A nanobody against a DUF4130 domain-containing protein: reading an interface through its substitutions

The target is a DUF4130 domain-containing protein from Bacillota. The surface covered by the binder has three parts: a strand running from Val42 to Ile45, mostly hydrophobic and flanked by the acidic Glu41 and Glu46; a loop from Tyr34 to Phe39, rich in greasy and aromatic side chains; and a helix end at Lys31, Ala32 and Ser33. The binder is a nanobody, and both chains are numbered sequentially.

Target sequence: MIYLHDGLFDGFLTCIYQHYYGHKATGIFEKASYTPCLFDEVLVIETDTEKARKVYNSIVEKLSEEVYWSVFYTFLANDVNKDCYLLNYIVLAFKMGPSISLLHSHDVVYPVKRLSKKVMSERHRFLGILRFSDIGNCLYAELEPENDILMILSDHFVDRYMNERFIIHDIKREKAIISNLGEWLITDFKLKEKVIFGEKELFFQGLWKRYFESIGIESRSNAKLQQQFVPLKYRKHVVEFHTD

Starting binder sequence: QVQLQESGGGLVAAGGSLRLSCAASGNIRYFVGMGWYRQAPGKERELVASITSSGRTKYADSVKGRFTISRDNAKNTVYLAMASLKPEDTAVYYCAALVVAKDDKGGHVSRAYPYWGQGTQVTVSS

Folding the sequences together gives this model.
């Protein structure tokens, strides 16, 4: 049975739950990346937060947090087979217990350790080399990481730039960290319009409004704020995000 | 429940072009993926091209650079643009799809089913 998920980690964990309590999986893939084989029996698994939590709890309680972090980092890897490697790893881990993390050369363990190490190495590189540009009242950085490292960069840069407004944009995956004085999120992000350099507050207010709409929080802005939002003398100030 | 209807086949001279279309109708919730297969006389059915829900494509080696698969999600239609056609491309071309139906009662778990079109003949004359 091939299981397909929505690309979320909880979706992957839901597939692991279904492997144990439903039909045995022979492969797990992200639906968007799956190359169809019409001979395969395919189930599409909707993310179930309660099932994902049960799997998380089982890994942490019966195995270790080290095993859990190995699973999570490997899930971030840009490898079409990562979820299959993780299925085999988790199945073996529940048979062996927490000592699985010591079996570095085992055929089931090695792919997980290799991908986890690649993800962490890429994170370490970007912690040291990520460059910010001052685009007004906001720091902006962009990257094209091989792996999906945006979330695991957040702890370092949010802490370092607690008193700043910043954006870290993964242009390959079209998403970004948006941070406002220690409050932050990750959201879909496309750079379709130039930002006028020097219009700091108007630019950031526009991004912050998108934040509220993106997470479904209704804007509390009133008519007075809207009247002050774009004075005529500022409308022509648009800055390109990645203009060098 | 789900029907796939091919069109655009026919007779064409070597070096010519054709565009196949496959319109899907019926009780469709969404596509996992779609593709084109072909079967020449006396041969097994083979994959020609496939496209995922994200737009990723795969081609048989024999057609790379000559054929292009694309889709129109709004019309539930997949296309195969065939260029630089050779006599070896002569076959019946089948549209195929993996589909989750609207009336699947699976809730959190939905089965995808394969569907096939009736096929359209493509003949490339020398």
């Amino acid at each position: 049975m091939i299981y397909l998920h929505d690309g979320l980690f909880d979706g992957f964990l839901t597939c692991i739950y279904q492997h144990y309590y439903g039909h045995k999986a022979t492969g797990i893939f992200e639906k968007a990346s799956y190359t169809p084989c019409l001979f395969d029996e395919v189930l599409v698994i909707e993310t179930d937060t309660e099932k994902a939590r049960k799997v998380y709890n089982s890994i942490v309680e019966k195995l270790s947090e080290e095993v859990y972090w190995s699973v999570f980092y490997t899930f971030l890897a840009n490898d079409v087979n990562k979820d299959c490697y993780l299925l085999n790893y988790i199945v073996l881990a529940f048979k062996m217990g927490p000592s699985i993390s010591l079996l570095h050369s085992h055929d089931v363990v090695y792919p997980v350790k290799r991908l986890s190490k690649k993800v962490m190495s890429e994170r370490h590189r970007f912690l040291g080399i990520l460059r910010f540009s001052d685009i007004g009242n906001c720091l902006y950085a962009e990257l094209e990481p091989e792996n999906d490292i945006l979330m695991i960069l957040s702890d370092h840069f949010v802490d370092r730039y607690m008193n700043e407004r910043f954006i870290i944009h993964d242009i390959k995956r079209e998403k970004a960290i948006i941070s406002n004085l220690g409050e932050w999120l990750i959201t879909d992000f496309k750079l379709k319009e130039k930002v006028i350099f020097g219009e700091k507050e108007l630019f950031f207010q526009g991004l912050w409004k998108r934040y509220f709409e993106s997470i479904g929080i209704e804007s509390r802005s009133n008519a007075k704020l809207q009247q002050q939002f774009v004075p005529l003398k500022y409308r022509k100030h648009v800055v390109e995000f990645h203009t060098d | 429940q789900v029907q796939l209807q091919e069109s655009g086949g026919g007779l064409v001279a070597a070096g010519g072009s054709l565009r196949l279309s496959c319109a899907a109708s019926g009780n469709i919730r969404y596509f996992v993926g779609m593709g084109w297969y072909r079967q020449a006389p006396g041969k097994e059915r083979e994959l020609v091209a496939s496209i995922t829900s994200s737009g990723r494509t795969k081609y048989a080696d024999s057609v790379k650079g000559r054929f292009t698969i694309s889709r129109d999600n709004a019309k539930n239609t997949v296309y195969l643009a065939m260029a630089s056609l050779k006599p070896e491309d002569t076959a019946v071309y089948y549209c195929a799809a993996l589909v989750v139906a609207k009336d699947d009662k699976g809730g959190h778990v939905s089965r995808a089913y394969p569907y096939w079109g009736q096929g359209t003949q493509v003949t490339v004359s020398s």

In the starting model, the third binding loop (CDR3) lies along the target strand. The backbones of binder His108, Ser110 and Ala112 hydrogen-bond to those of target Glu46, Val44 and Val42, and binder Arg111 forms a salt bridge with target Glu41. The second loop (CDR2) meets the helix end. All structures here are modelled, and every stated effect on binding comes from a computed interface score, not from an experiment. Each variant is compared with the template, the best design so far.

The first variant carries p.Leu98Ile, in CDR3. In the template, Leu98 packs against target Leu38 and Val42. Now, when it comes to this substitution, predicted binding to the target stays about where it was, and the template is kept. Ile98 rests on target Pro36 instead. The two side chains are equally greasy and similar in size, which probably explains the small effect.

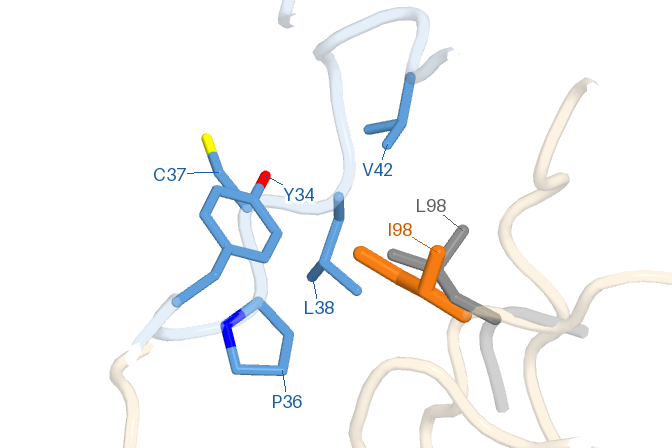
Close-up of p.Leu98Ile, with the old side chain in gray, the new one in orange and target residues Tyr34, Pro36, Cys37, Leu38 and Val42 in blue. Here and below, any dashes link polar atoms that lie close in one sampled model; the text goes by what most predictions agree on, which may be fewer bonds.

The next variant combines p.Gly33Arg in CDR1 with p.Gly107Asp in CDR3. Gly33 only grazes target Pro36, and Gly107 only grazes target Glu46. The pair likely makes the binder a much looser one than the template, by prediction, so neither substitution is carried forward. The model gives no reliable placement for the variant. A large charged side chain at 33 and a negative charge near Glu46 are both plausible causes, but the pair cannot separate them.

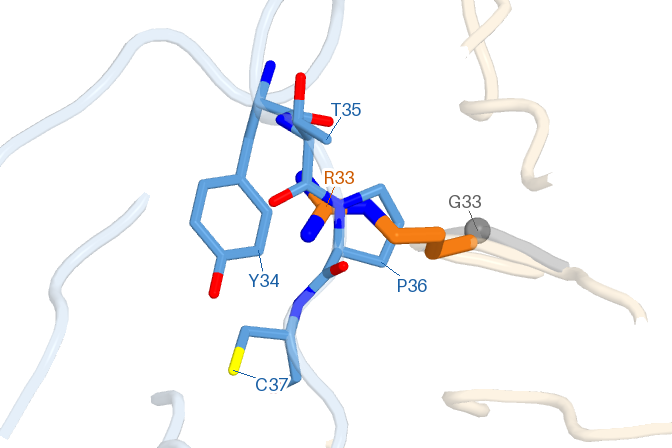
Close-up of p.Gly33Arg, the variant laid onto the earlier design's pose, with target residues Tyr34, Thr35, Pro36 and Cys37.

Here p.Val32Ile in CDR1 is joined by p.Gly107Pro in CDR3. Val32 packs on target Leu4 and Tyr34, while Gly107 again sits at the margin near Glu46. The predicted effect on binding, judged against the template, is roughly neutral, and the template stands. Ile32 keeps both contacts and adds Lys31, and Pro107 remains marginal. The slightly larger hydrophobic side chain seems to be accommodated without clear benefit.

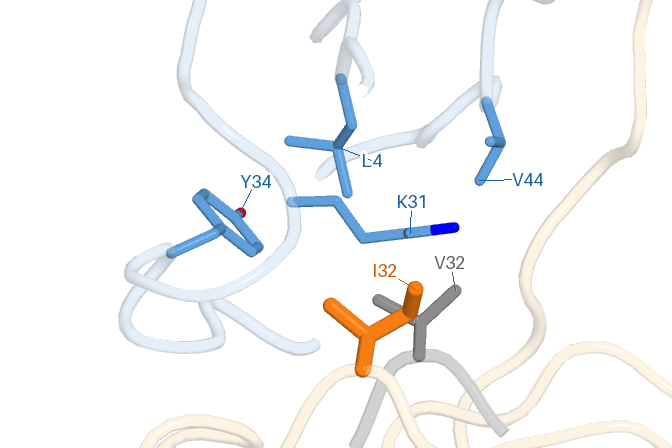
Close-up of p.Val32Ile, with target residues Leu4, Lys31, Tyr34 and Val44.

The variant p.Arg111Glu changes the CDR3 residue that forms a salt bridge with target Glu41 and packs on Leu43. Now, when it comes to this substitution, binding to the target is predicted to get far worse, and the template is unchanged. No trustworthy pose emerges. The likely reason is charge: a negative side chain replaces a positive one opposite an acidic residue.

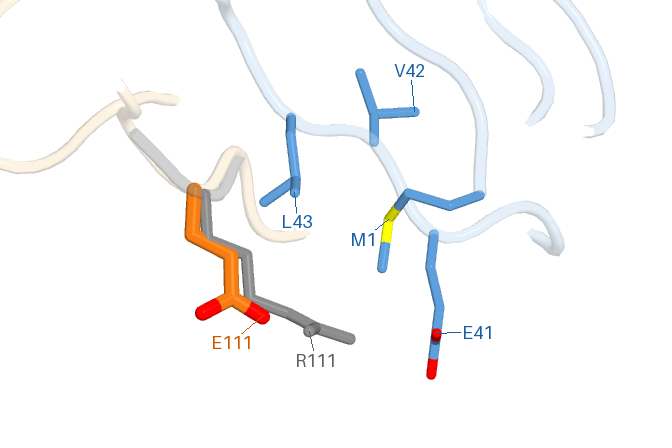
Close-up of p.Arg111Glu, with target residues Met1, Glu41, Val42 and Leu43.

In CDR2, p.Ser53Gly removes a small polar side chain that lightly touches target Lys31 and Ala32. The substitution likely makes the binder neither noticeably tighter nor looser than the template, according to the prediction, and it is not adopted. Gly53 has no steady contact with the target, and binder Pro114 also loses its packing on Leu38. The Ser53 side chain probably contributes little.

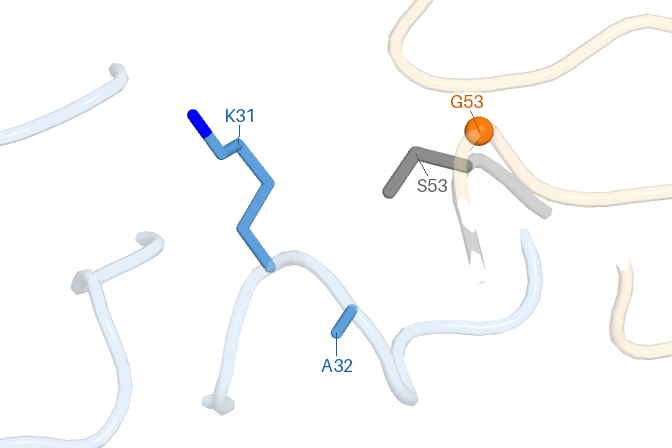
Close-up of p.Ser53Gly, with target residues Lys31 and Ala32.

Also in CDR2, p.Arg56Ile replaces a long, charged side chain that makes only slight contact with target Ala32, Ser33 and Val80. The predicted effect on binding, judged against the template, is an improvement, and this variant becomes the new template. Ile56 packs on Ser33. A compact hydrophobic side chain may suit this spot better than a charge with no partner among the listed contacts.

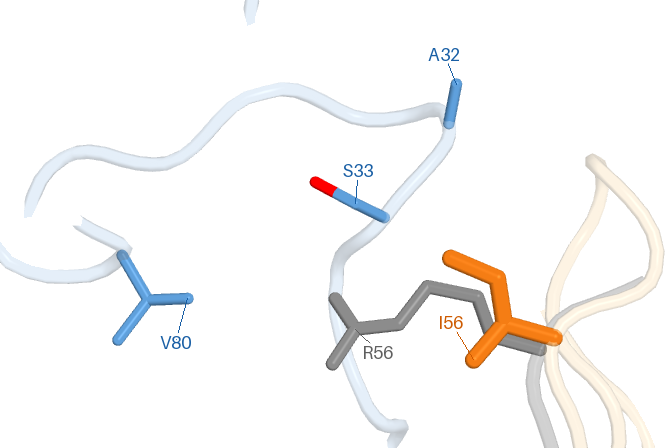
Close-up of p.Arg56Ile, with target residues Ala32, Ser33 and Val80.

This variant pairs p.Thr52Ile in CDR2 with p.Ala97Leu in CDR3. The Thr52 side chain hydrogen-bonds to the backbone of target Ala32 and packs on Ser33; Ala97 lies lightly against Leu38. Now, when it comes to the pair, predicted binding to the target gets far worse, and both substitutions are dropped. The model has no dependable pose. Isoleucine cannot make the hydrogen bond of Thr52, which may contribute, but the larger Leu97 could matter as well.

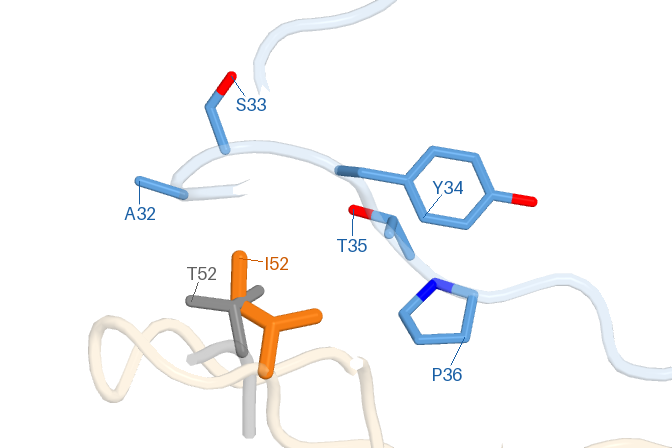
Close-up of p.Thr52Ile, with target residues Ala32, Ser33, Tyr34, Thr35 and Pro36.

The variant p.Leu98Phe returns to the CDR3 residue that packs on target Leu38 and Val42. It likely makes the binder, relative to the template, a far looser one, again by prediction, and Leu98 stays. Phe98 packs on Pro36, Cys37 and Val42 but no longer on Leu38, and binder Pro114 loses Leu38 too. The bulkier aromatic ring probably fits poorly here.

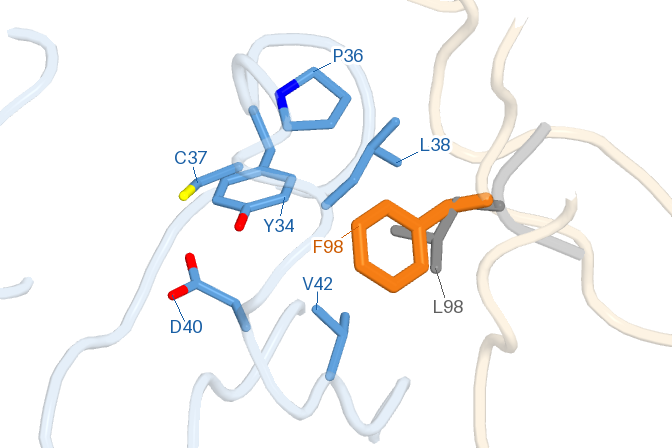
Close-up of p.Leu98Phe, with target residues Tyr34, Pro36, Cys37, Leu38, Asp40 and Val42.

Two substitutions come together next: p.Tyr30Val in CDR1 and p.Ser110Gly in CDR3. Tyr30 packs on target Lys31 and Val44, and the backbone of Ser110 pairs with that of Val44. The predicted effect on binding, judged against the template, is a reduction, and neither is kept. Val30 and Gly110 retain those contacts, and binder Val100 gains Val44 while Leu98 loses Val42. The contacts leave the result largely unexplained.

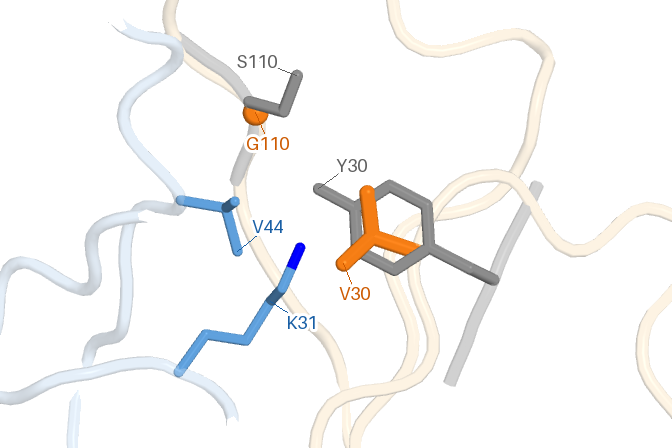
Close-up of p.Tyr30Val and p.Ser110Gly, with target residues Lys31 and Val44.

With p.Arg111Lys, the positive charge is preserved at the CDR3 position that bridges to target Glu41 and packs on Leu43. Now, when it comes to this substitution, predicted binding to the target gets worse, and Arg111 remains in the template. Lys111 still packs on Leu43 but the salt bridge is absent, even though binder His108 gains a hydrogen bond to Glu46. Losing the bridge is the likeliest cause.

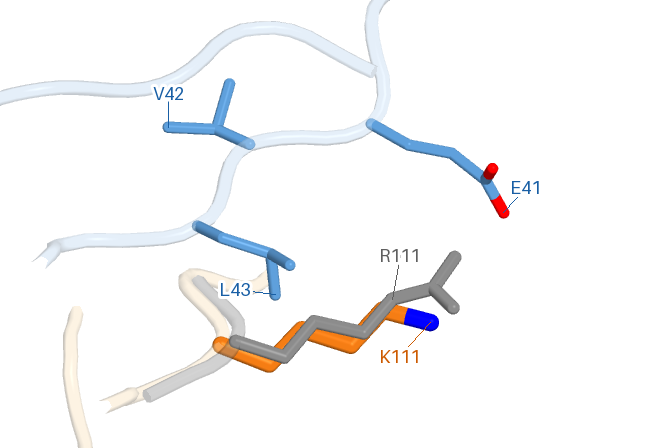
Close-up of p.Arg111Lys, with target residues Glu41, Val42 and Leu43.

The next variant joins p.Ser54Ala in CDR2 to p.Leu98Tyr in CDR3. Ser54 bonds to target Ala32 through both its backbone and its side chain; Leu98 packs on Leu38 and Val42. Together they likely make the binder looser than the template, as computed, and the template holds. Ala54 keeps only the backbone bond. Tyr98 packs on Pro36 and Val42 and hydrogen-bonds to the backbones of Cys37 and Asp40, but loses Leu38, as do binder Tyr37 and Pro114. Either substitution could be responsible.

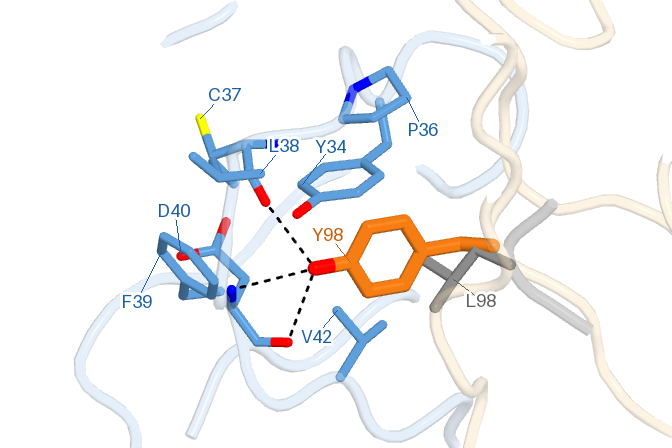
Close-up of p.Leu98Tyr, with target residues Tyr34, Pro36, Cys37, Leu38, Phe39, Asp40 and Val42.

In this variant, p.Thr52Ser in CDR2 accompanies p.Ser110Thr in CDR3. Thr52 bonds to the backbone of target Ala32 and packs on Ser33, and Ser110 makes its backbone pairing with Val44. The predicted effect on binding, judged against the template, is an improvement, so both are carried forward in a new template. Ser52 keeps its hydrogen bond and also packs on Tyr34 and Thr35, while Thr110 keeps the backbone pairing. Binder Tyr37 and Ser50 gain loop contacts as well. The smaller, still polar Ser52 may help, though the two effects are not separated.

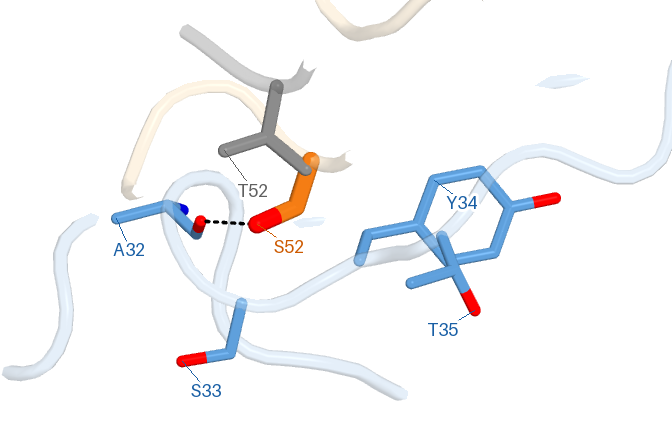
Close-up of p.Thr52Ser, with target residues Ala32, Ser33, Tyr34 and Thr35.

Two CDR3 positions change in the variant with p.His108Tyr and p.Pro114Asp. His108 pairs with the backbone of target Glu46 and also bonds to its side chain; Pro114 packs on Leu38. Now, when it comes to this pair, binding to the target is predicted to get far worse, and the template is retained. No pose can be relied upon. A charged Asp114 beside greasy Leu38 is a plausible culprit, but the change at His108 may share the blame.

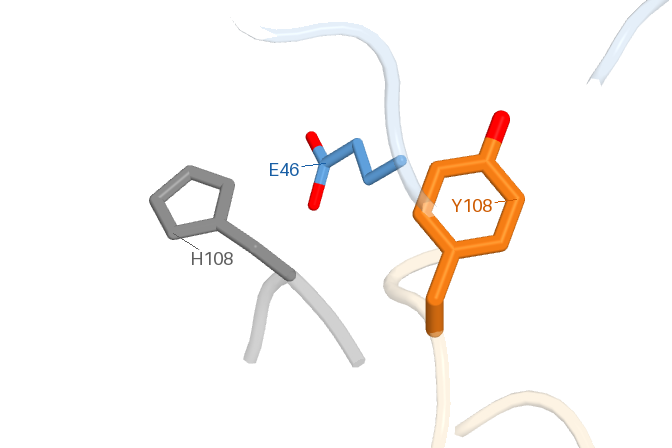
Close-up of p.His108Tyr, the variant laid onto the earlier design's pose, with target residue Glu46.

The variant p.Thr110Gly strips the side chain from the CDR3 residue whose backbone pairs with target Val44. It likely makes the binder, relative to the template, a much looser one, by prediction, and Thr110 stays. The backbone pairing survives, but binder His108 loses its hydrogen bond to the Glu46 side chain. That loss may contribute, though the contacts do not fully account for so large an effect.

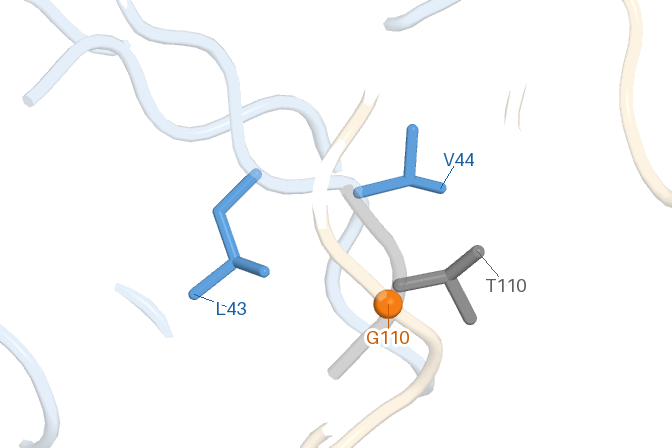
Close-up of p.Thr110Gly, with target residues Leu43 and Val44.

The variant p.Ile51Met alters a CDR2 residue that only brushes target Pro36. The predicted effect on binding, judged against the template, is about neutral, and the substitution is not taken up. Met51 still only brushes Pro36, and binder Ser50 loses its packing there. Swapping one hydrophobic side chain for another at the margin probably changes little.

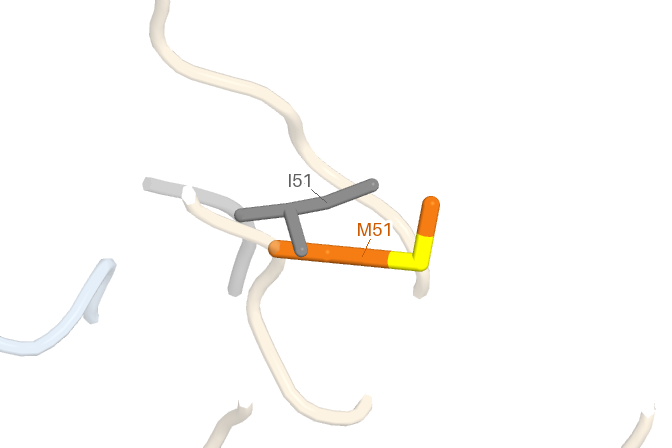
Close-up of p.Ile51Met, where no target residue is close enough to be drawn.

The best design overall is therefore the start with p.Arg56Ile, p.Thr52Ser and p.Ser110Thr. It is predicted to bind far better than the start, with moderate confidence in its modelled interface.

Final binder sequence: QVQLQESGGGLVAAGGSLRLSCAASGNIRYFVGMGWYRQAPGKERELVASISSSGITKYADSVKGRFTISRDNAKNTVYLAMASLKPEDTAVYYCAALVVAKDDKGGHVTRAYPYWGQGTQVTVSS

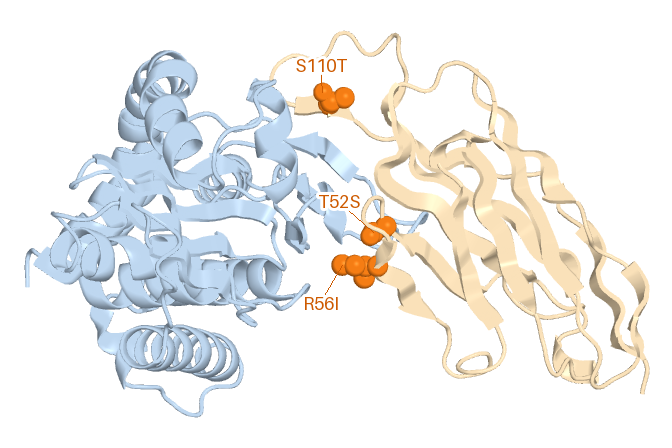
The whole final complex, with the target in pale blue, the binder in pale orange and the side chains that differ from the start as orange spheres.

What this target wants, as far as the predictions show, is a CDR3 that pairs with its strand through the backbones of residues 108, 110 and 112. Position 111 favors arginine, which bridges to Glu41; lysine is predicted to be worse and glutamate far worse. Position 110 favors a side chain over glycine, and threonine is present in the best design, though its own benefit was never isolated. Position 98 favors a branched aliphatic residue facing the greasy loop and strand: leucine and isoleucine score alike, phenylalanine does far worse, and tyrosine appears only in a weaker pair. Along the helix end, position 56 favors isoleucine over arginine, and position 52 seems to suit a small hydroxyl side chain, although both variants there carried a second change. Positions 32, 51 and 53 tolerate the modest changes tried. The predictions favor avoiding a reversed charge opposite Glu41 and an aromatic ring at 98. They also advise caution, without proof for either residue alone, about a bulky charge at 33 or an acidic residue at 107 or 114.